# Fitting a nanobody to a Streptomyces 4'-phosphopantetheinyl transferase

The site on this Streptomyces 4'-phosphopantetheinyl transferase family protein posed an awkward chemical problem. Its largely helical surface mixed aromatic and aliphatic side chains with charges of both signs, so a binder had to cover the greasy parts without leaving polar groups cut off from water and unpaired. Nothing here was measured: every structure and every outcome was computed.

Target sequence: MHFSLSHSGGGVLLAFAASPVGVDLQRVPNLKVADRVADLLTAEERQELAAHDVLTRPTAFARVWTRKEAYLKGLGMGLGRAPSLDYLGAGEAPVSPAGWCVRDVTAGSGYAAAVAVRLEEVDTI

Starting nanobody (VHH): QLQLVESGGGLVQAGGSMRLSCAASGTIAFFAVGWHRQAPGKQRELVARIEGGRIYYDDSVKGRFTISRDNTKNTVYLQMNSLKVEDTAVYYCAAEDLLSLFDSGYAKEYWGQGTQVTVSS

A model of the two together, with the target as the first chain:
Amino acid sequence: MHFSLSHSGGGVLLAFAASPVGVDLQRVPNLKVADRVADLLTAEERQELAAHDVLTRPTAFARVWTRKEAYLKGLGMGLGRAPSLDYLGAGEAPVSPAGWCVRDVTAGSGYAAAVAVRLEEVDTI
Amino acid sequence: QLQLVESGGGLVQAGGSMRLSCAASGTIAFFAVGWHRQAPGKQRELVARIEGGRIYYDDSVKGRFTISRDNTKNTVYLQMNSLKVEDTAVYYCAAEDLLSLFDSGYAKEYWGQGTQVTVSS
Repeated sequence: MHFSLSHSGGGVLLAFAASPVGVDLQRVPNLKVADRVADLLTAEERQELAAHDVLTRPTAFARVWTRKEAYLKGLGMGLGRAPSLDYLGAGEAPVSPAGWCVRDVTAGSGYAAAVAVRLEEVDTI
Repeated sequence: QLQLVESGGGLVQAGGSMRLSCAASGTIAFFAVGWHRQAPGKQRELVARIEGGRIYYDDSVKGRFTISRDNTKNTVYLQMNSLKVEDTAVYYCAAEDLLSLFDSGYAKEYWGQGTQVTVSS
């Protein structure tokens, strides 16, 4: 049994799985913070975020960030692994790294959230 | 606590070159690192900053100064070419913690002691 816990603002997100799992819940930051911290992402993700206007960019940033944090927590590494090393994308759906399933989670107004779970290979007979 | 130590300053003739180094006591991978300078009787001003893959230069040094970062050595460099007398100042290395900025809305700042650069005509 594996679990992951995240909290932000007054919200909490908890997940359980039979395989390694990570979750992240994040309050959407203001534009200035989002733009500064986006420098820690991949160059491709920064470019995708820059295509958003100032009204939507903070939310898009928070989605990318929660995807990465969920994945890095699932790996058991957290920010011991740099967020710039793995592309998960700023598109409508995350790009899941090999062996993982990363999905956005509906978290309510002003928040972003994601879950990452390691895929177990299915035995073939 | 992150500690920053500048080196490489000194006296140089106008038109000459000098390289400043800022050695950090720990990883700077999650920091925005920049060089500031303060000339006698003037306020401290940002000269150059490197933040992830993004670089800023003040207009007065653009094309003459180059900032670079070596994360494996936790060191940031400022290569200064075509030096002018008006570049004379104490140069300070500064780092802003981007993770603390995101976590709390407040970026912890760390400053070096400064290194004197004097450009003589």

Numbering is sequential along each chain and follows no antibody scheme. At the start, the binder's CDR3 laid Leu98, Leu99, Leu101 and Phe102 against the target, joined by Phe30 from CDR1. Binder Glu51 and Glu96 formed salt bridges with target Arg36, and binder Arg54 paired with target Asp39. Each mutant was built on and compared with the reference, meaning the best design up to that point.

## Phe102Tyr

Phe102Tyr was predicted to be a strongly affinity-enhancing change. The phenylalanine had rested against target Gln26, Pro29, Val37, Phe61 and Trp65. Tyrosine kept those neighbours and added hydrogen bonding to target Arg27, including its backbone.

CDR1 also engaged more fully: binder Thr27 bonded to the target Leu79 backbone, and binder Ala29 and Phe30 reached target Ala82 and Trp65, respectively, although binder Leu99 left Trp65. The gain may have reflected this wider seating as well as the new hydroxyl. This mutant became the reference.

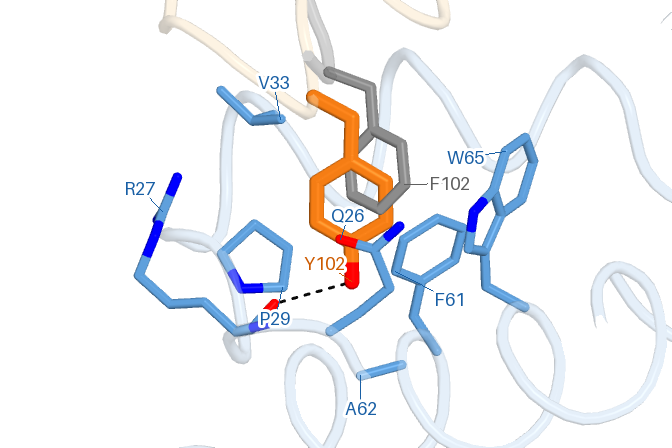
Phe102Tyr near target Arg27, Phe61 and Trp65, with the old side chain gray, the new one orange and target residues blue. These views use one predicted model apiece and draw its polar contacts as dashes; only those that persist from model to model count as bonds in the text.

## Phe31Leu

For Phe31Leu, predicted affinity stayed about level with the reference. Both side chains at this CDR1 position only grazed target Leu40, so the ring apparently had little to contribute. Phe31 was retained.

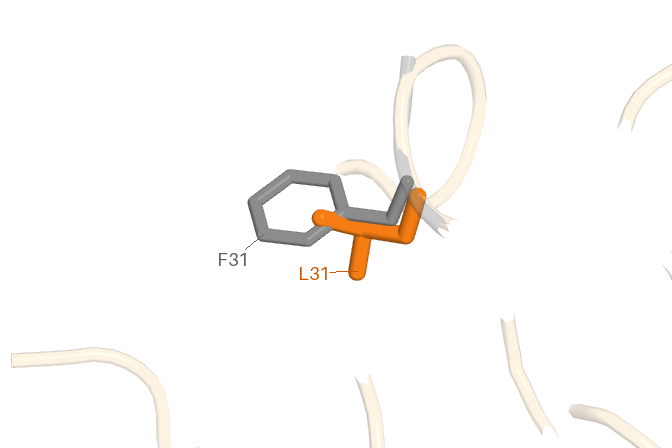
Phe31Leu, with no target residue close enough to be drawn.

## Ala29Asp, Gly52Pro and Leu98Tyr

Under Ala29Asp, Gly52Pro and Leu98Tyr together, the modelled interface became much weaker. Binder Asp29 gave up alanine's packing against target Arg81 and Ala82, while Pro52 in CDR2 settled on target Leu40. Binder Tyr98 kept Leu40 but exchanged target Arg36 for a hydrogen bond to Asp39.

The binder also lost its Thr27 hydrogen bond and Glu51 salt bridge. Placing a charge at a small packing position could have been costly, but no single mutation could be blamed, and none was kept.

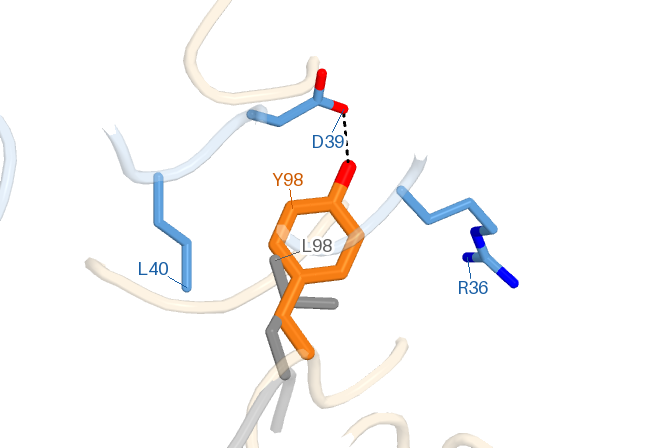
Leu98Tyr beside target Arg36, Asp39 and Leu40.

## Tyr102Asn

Putting Tyr102Asn into the binder was expected to make binding far weaker. Tyrosine had spanned the patch around target Val37, Phe61 and Trp65, whereas this mutant could not be placed reliably on the target, leaving no new contacts to interpret. A short, polar amide presumably could not replace the ring's broad nonpolar surface. Tyr102 stayed.

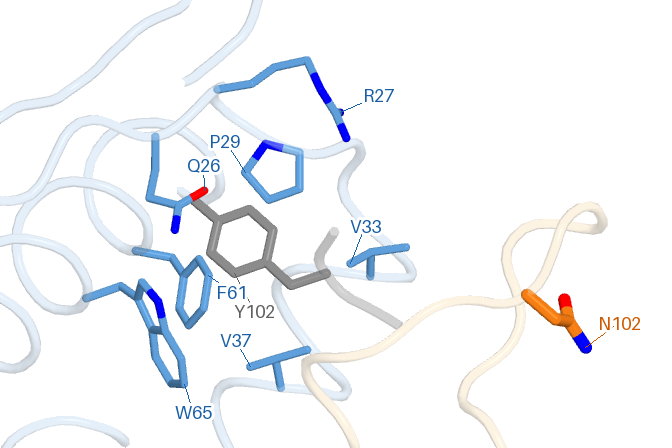
Tyr102Asn laid onto the earlier design's pose, among target Arg27, Val37, Phe61 and Trp65.

## Gly52Phe

Compared with the reference, Gly52Phe was predicted to reduce affinity sharply. The CDR2 glycine had only skimmed target Asp39, Leu40 and Ser84, and phenylalanine packed against the first two. However, binder Thr27, Ala29 and Phe30 lost their respective contacts with target Leu79, Ala82 and Trp65. The added bulk seemed to shift the binder at CDR1's expense, and the mutation was dropped.

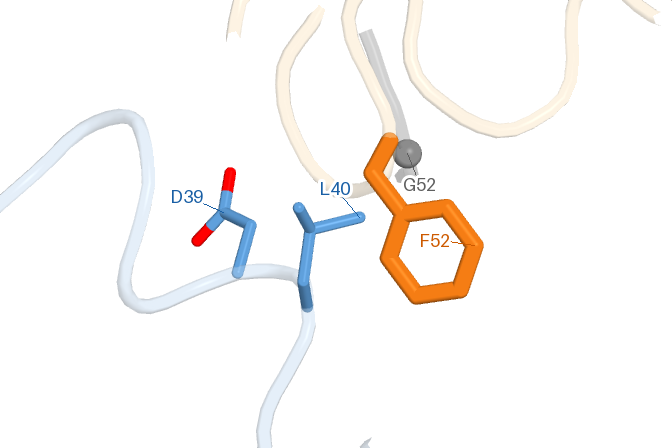
Gly52Phe near target Asp39 and Leu40, with the old binder laid onto the new pose.

## Gly52Tyr

Under Gly52Tyr, computed binding was far worse. Locally, tyrosine did much more than glycine: it lay against target Leu40, hydrogen-bonded to Ser84 and used its backbone to bond to Asp39, as did binder Gly53. Yet the same CDR1 contacts disappeared as with phenylalanine, suggesting that local bonds could not repay a disturbed fit elsewhere. Gly52 remained.

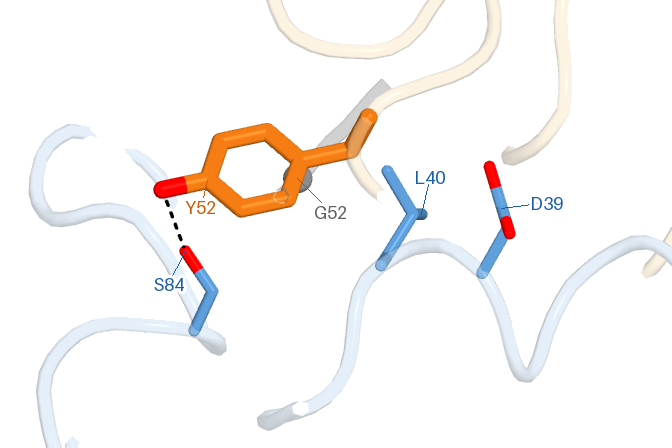
Gly52Tyr beside target Asp39, Leu40 and Ser84.

## Arg54Asn

In the modelled complex, Arg54Asn was a roughly affinity-neutral change. This CDR2 arginine had formed a salt bridge with target Asp39 but also sat near the positive charge of target Arg46. Asparagine hydrogen-bonded to Asp39 and still touched Arg46. Losing an attraction and a repulsion together plausibly cancelled out, and the reference kept Arg54.

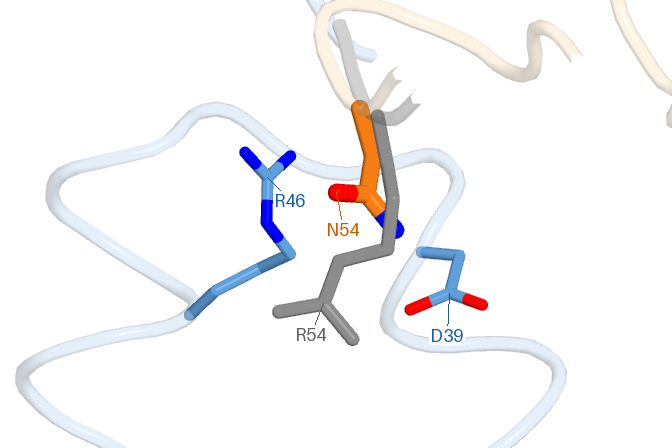
Arg54Asn with target Asp39 and Arg46.

## Arg49Trp

For Arg49Trp, predicted affinity fell relative to the reference. The mutation removed a CDR2 positive charge from the vicinity of target Arg36, but the indole hardly reached that residue. Binder Ala29 lost target Ala82, while binder Leu99 regained target Trp65. These mixed changes did not clearly explain the decline. Arg49 was kept.

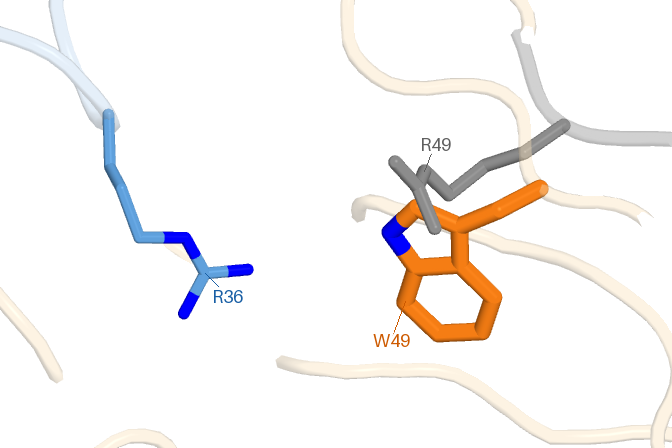
Arg49Trp near target Arg36.

## Phe30Tyr

With Phe30Tyr, the interface was predicted to become stronger. Binder Phe30 had occupied a mostly hydrophobic pocket of target Leu40, Trp65, Leu72, Leu79 and Pro83 that also contained Glu69. Tyrosine kept all but the Leu72 contact and hydrogen-bonded to Glu69.

A carboxylate beside a nonpolar ring has reduced access to water, so giving it a donor probably accounted for the gain. Tyr30 joined Tyr102 in the new reference.

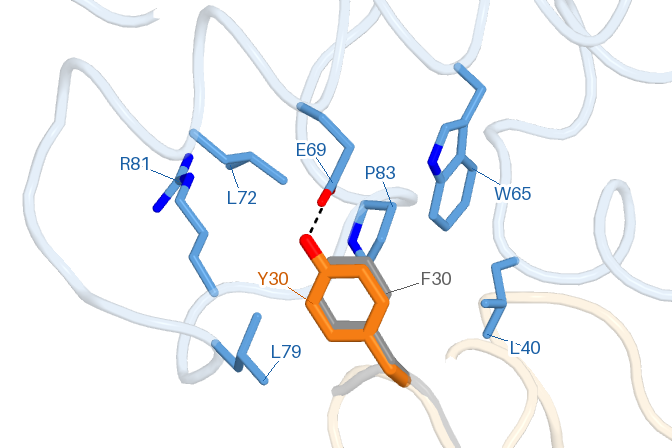
Phe30Tyr among target Leu40, Trp65, Glu69, Leu79 and Pro83.

## Gly52Glu

Adding Gly52Glu was expected to weaken binding. Where glycine had made only glancing contact, glutamate lay against target Ser84 and hydrogen-bonded to it. Nothing was lost elsewhere, so the contacts alone did not explain the result. Together with the aromatic mutants, it suggested that this position favored glycine's small size or backbone freedom. The reference was unchanged.

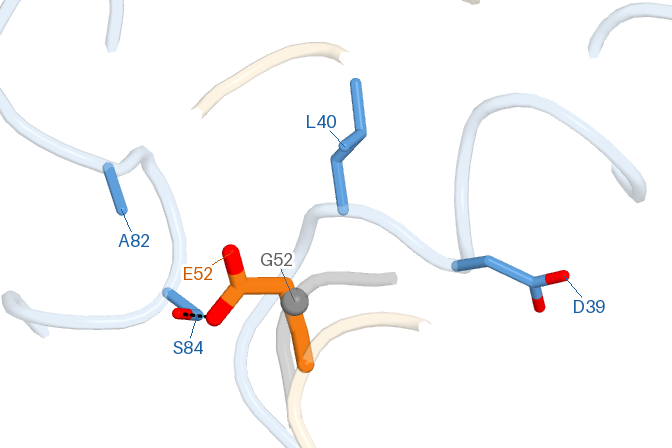
Gly52Glu near target Asp39, Leu40, Ala82 and Ser84.

## Tyr30Asp

Tyr30Asp was predicted to reduce affinity greatly compared with the reference. Aspartate merely brushed target Leu40, Leu79 and Pro83, losing the ring's packing and its bond to Glu69. Binder Thr27 also let go of target Leu79. The likely cost was an underfilled pocket, perhaps worsened by bringing an acid into a site that already held one. Tyr30 stayed.

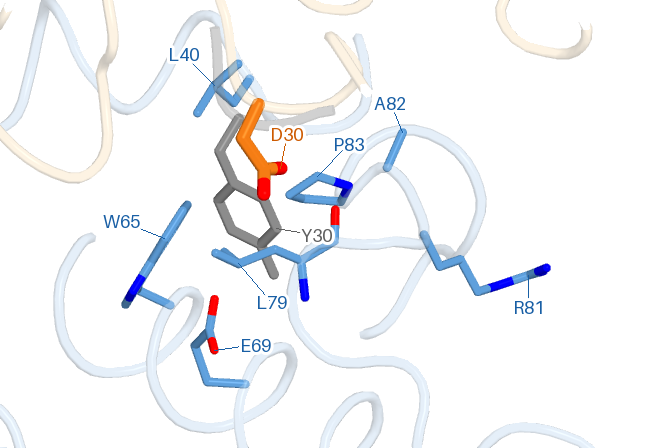
Tyr30Asp with target Leu40, Trp65, Glu69, Leu79 and Pro83.

## Tyr30Val

Under Tyr30Val, modelled binding was worse. Valine still packed against target Leu40 and Leu79 but no longer reached Trp65, Glu69 or Pro83, and binder Thr27 again lost its hold. The remaining hydrophobic contact may explain why the penalty was milder than for aspartate. The mutation was not carried forward.

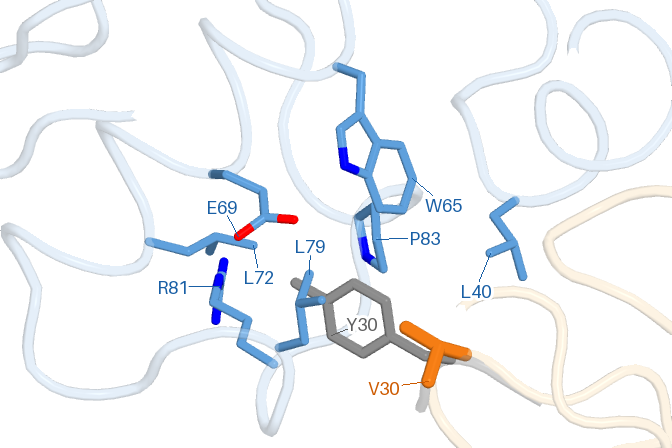
Tyr30Val with target Leu40, Trp65, Glu69 and Leu79.

## Leu98Phe

Leu98Phe was computed to be an essentially affinity-neutral change. Like leucine, the ring at this CDR3 position lay against target Arg36 and Leu40. It additionally reached target Val37, and binder Arg54 picked up packing with target Arg46, but the extra contact brought no clear benefit. Either hydrophobic side chain seemed adequate, and Leu98 was retained.

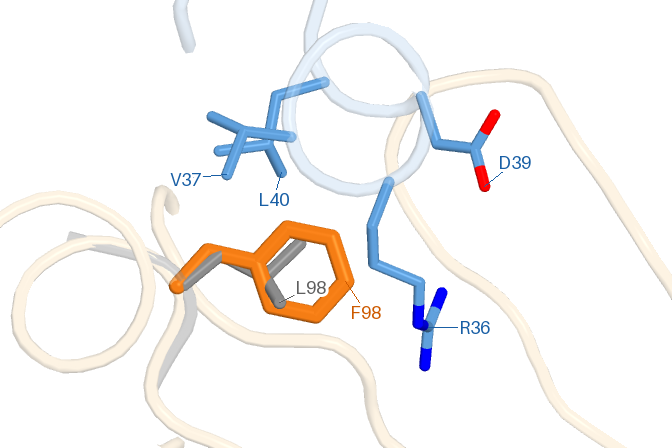
Leu98Phe beside target Arg36, Val37 and Leu40.

## Ala29Gln, Arg54Tyr and Leu98Glu

For the mutant combining Ala29Gln, Arg54Tyr and Leu98Glu, predicted affinity fell steeply. The original residues had respectively touched target Ala82, paired with Asp39, and covered Arg36 and Leu40. No trustworthy arrangement of the new complex emerged, so the replacements' contacts were unknown. A carboxylate facing target Leu40 was one plausible liability, but the three effects could not be separated. All were discarded.

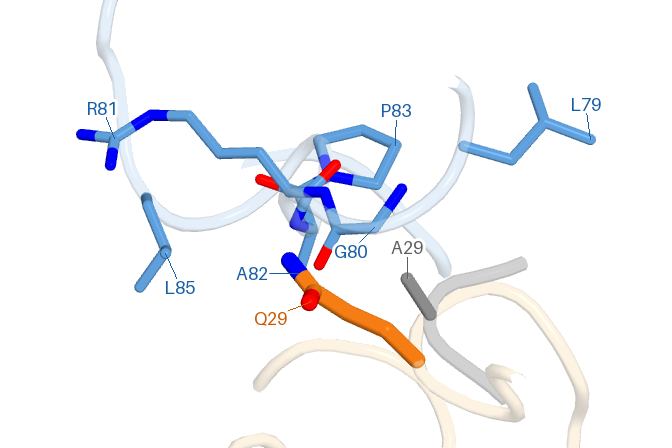
Ala29Gln laid onto the earlier design's pose, near target Arg81, Ala82 and Pro83.

## Glu51Val, Gly53Glu and Tyr102Phe

Under Glu51Val, Gly53Glu and Tyr102Phe, the predicted interface became stronger. Binder Glu51 had paired with target Arg36 while sitting close to the like-charged Asp39. Valine gave up both interactions and packed against target Asp39 and Leu40. Nearby in CDR2, Glu53 hydrogen-bonded to the backbone of target Ala43, whereas glycine had scarcely met the surface.

Binder Phe102 lost the hydrogen bonding to target Arg27 but kept the ring's packing and added Val33, while binder Leu98 lost target Arg36. The CDR1 contacts that had arrived with Tyr102 survived, which may have made the hydroxyl easier to spare. The CDR2 mutations might also have outweighed a real cost at position 102; no mutant separated these possibilities. All three mutations entered the reference.

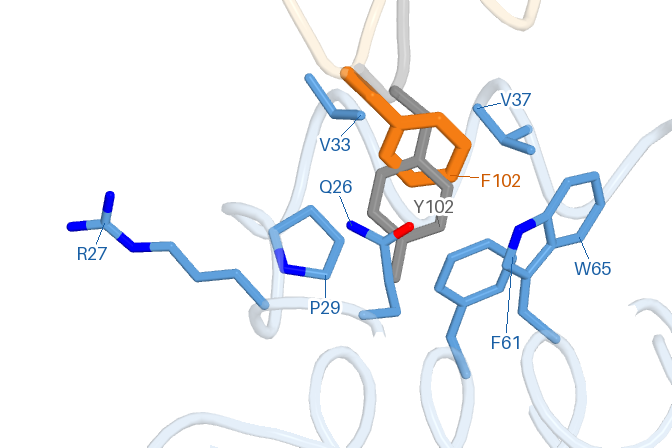
Tyr102Phe among target Arg27, Val33, Val37, Phe61 and Trp65.

## Gly52Asp, Arg54Glu and Leu101Met

Adding Gly52Asp, Arg54Glu and Leu101Met was expected to make binding much weaker. Binder Asp52 gained a hydrogen bond to target Ser84, and Glu54 formed a salt bridge with target Arg46 in place of arginine's bridge to Asp39. In CDR3, Met101 kept target Val33 and Arg36 but traded Val37 for Lys32.

Meanwhile, the binder lost the Thr27 and Tyr30 hydrogen bonds and the Ala29 packing. This CDR1 disruption resembled that seen with aromatic residues at position 52, although it could not be assigned to Asp52 alone. The reference stood.

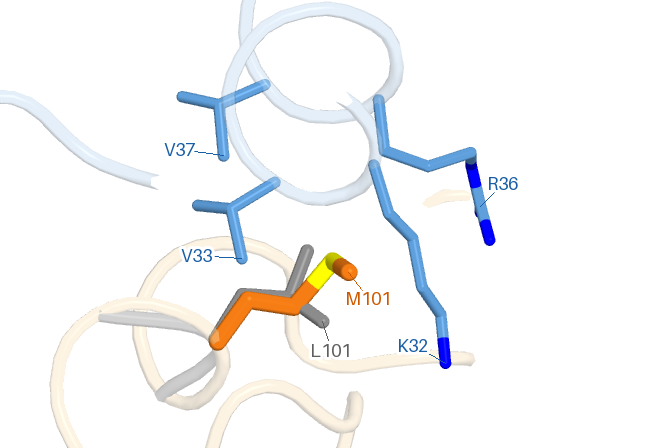
Leu101Met beside target Lys32, Val33, Arg36 and Val37.

## The resulting design and what the target favored

The best design overall carried Phe30Tyr, Glu51Val and Gly53Glu, with position 102 back at its original phenylalanine. It was predicted to bind far better than the starting nanobody, and its interface was modelled with confidence.

Final sequence: QLQLVESGGGLVQAGGSMRLSCAASGTIAYFAVGWHRQAPGKQRELVARIVGERIYYDDSVKGRFTISRDNTKNTVYLQMNSLKVEDTAVYYCAAEDLLSLFDSGYAKEYWGQGTQVTVSS

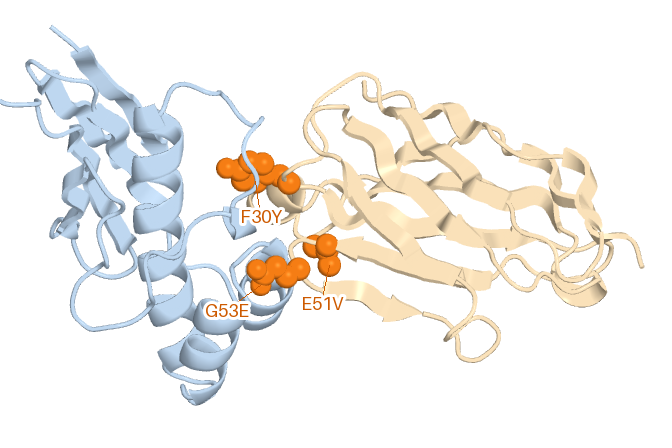
The whole final complex, with the target pale blue, the binder pale orange and the side chains that differ from the start as orange spheres.

The predictions favored two aromatic anchors on the binder. Position 30 did best with tyrosine, which filled a hydrophobic pocket and bonded to target Glu69. Position 102 called for a ring against target Val37, Phe61 and Trp65: tyrosine was far better in the only direct comparison, although phenylalanine served in the best combination. Binder Leu98, Leu99 and Leu101 supplied the surrounding nonpolar contact, with phenylalanine tolerated at 98, while Thr27 and Ala29 held the target loop around Leu79 and Ala82.

Along the charged part of the site, the favored binder combined Val51 with Glu53 and kept Glu96 paired with target Arg36. Binder position 54 accepted either arginine or asparagine as a partner for target Asp39.

The predictions argued against shrinking either anchor, replacing binder Gly52 or putting tryptophan at 49. Larger polar residues at 29, and tyrosine or glutamate at 98, appeared only in unfavorable combinations, so they remained suspect without being individually tested. Across the series, a new local hydrogen bond or salt bridge did not improve predicted binding when CDR1 lost its grip in the same mutant.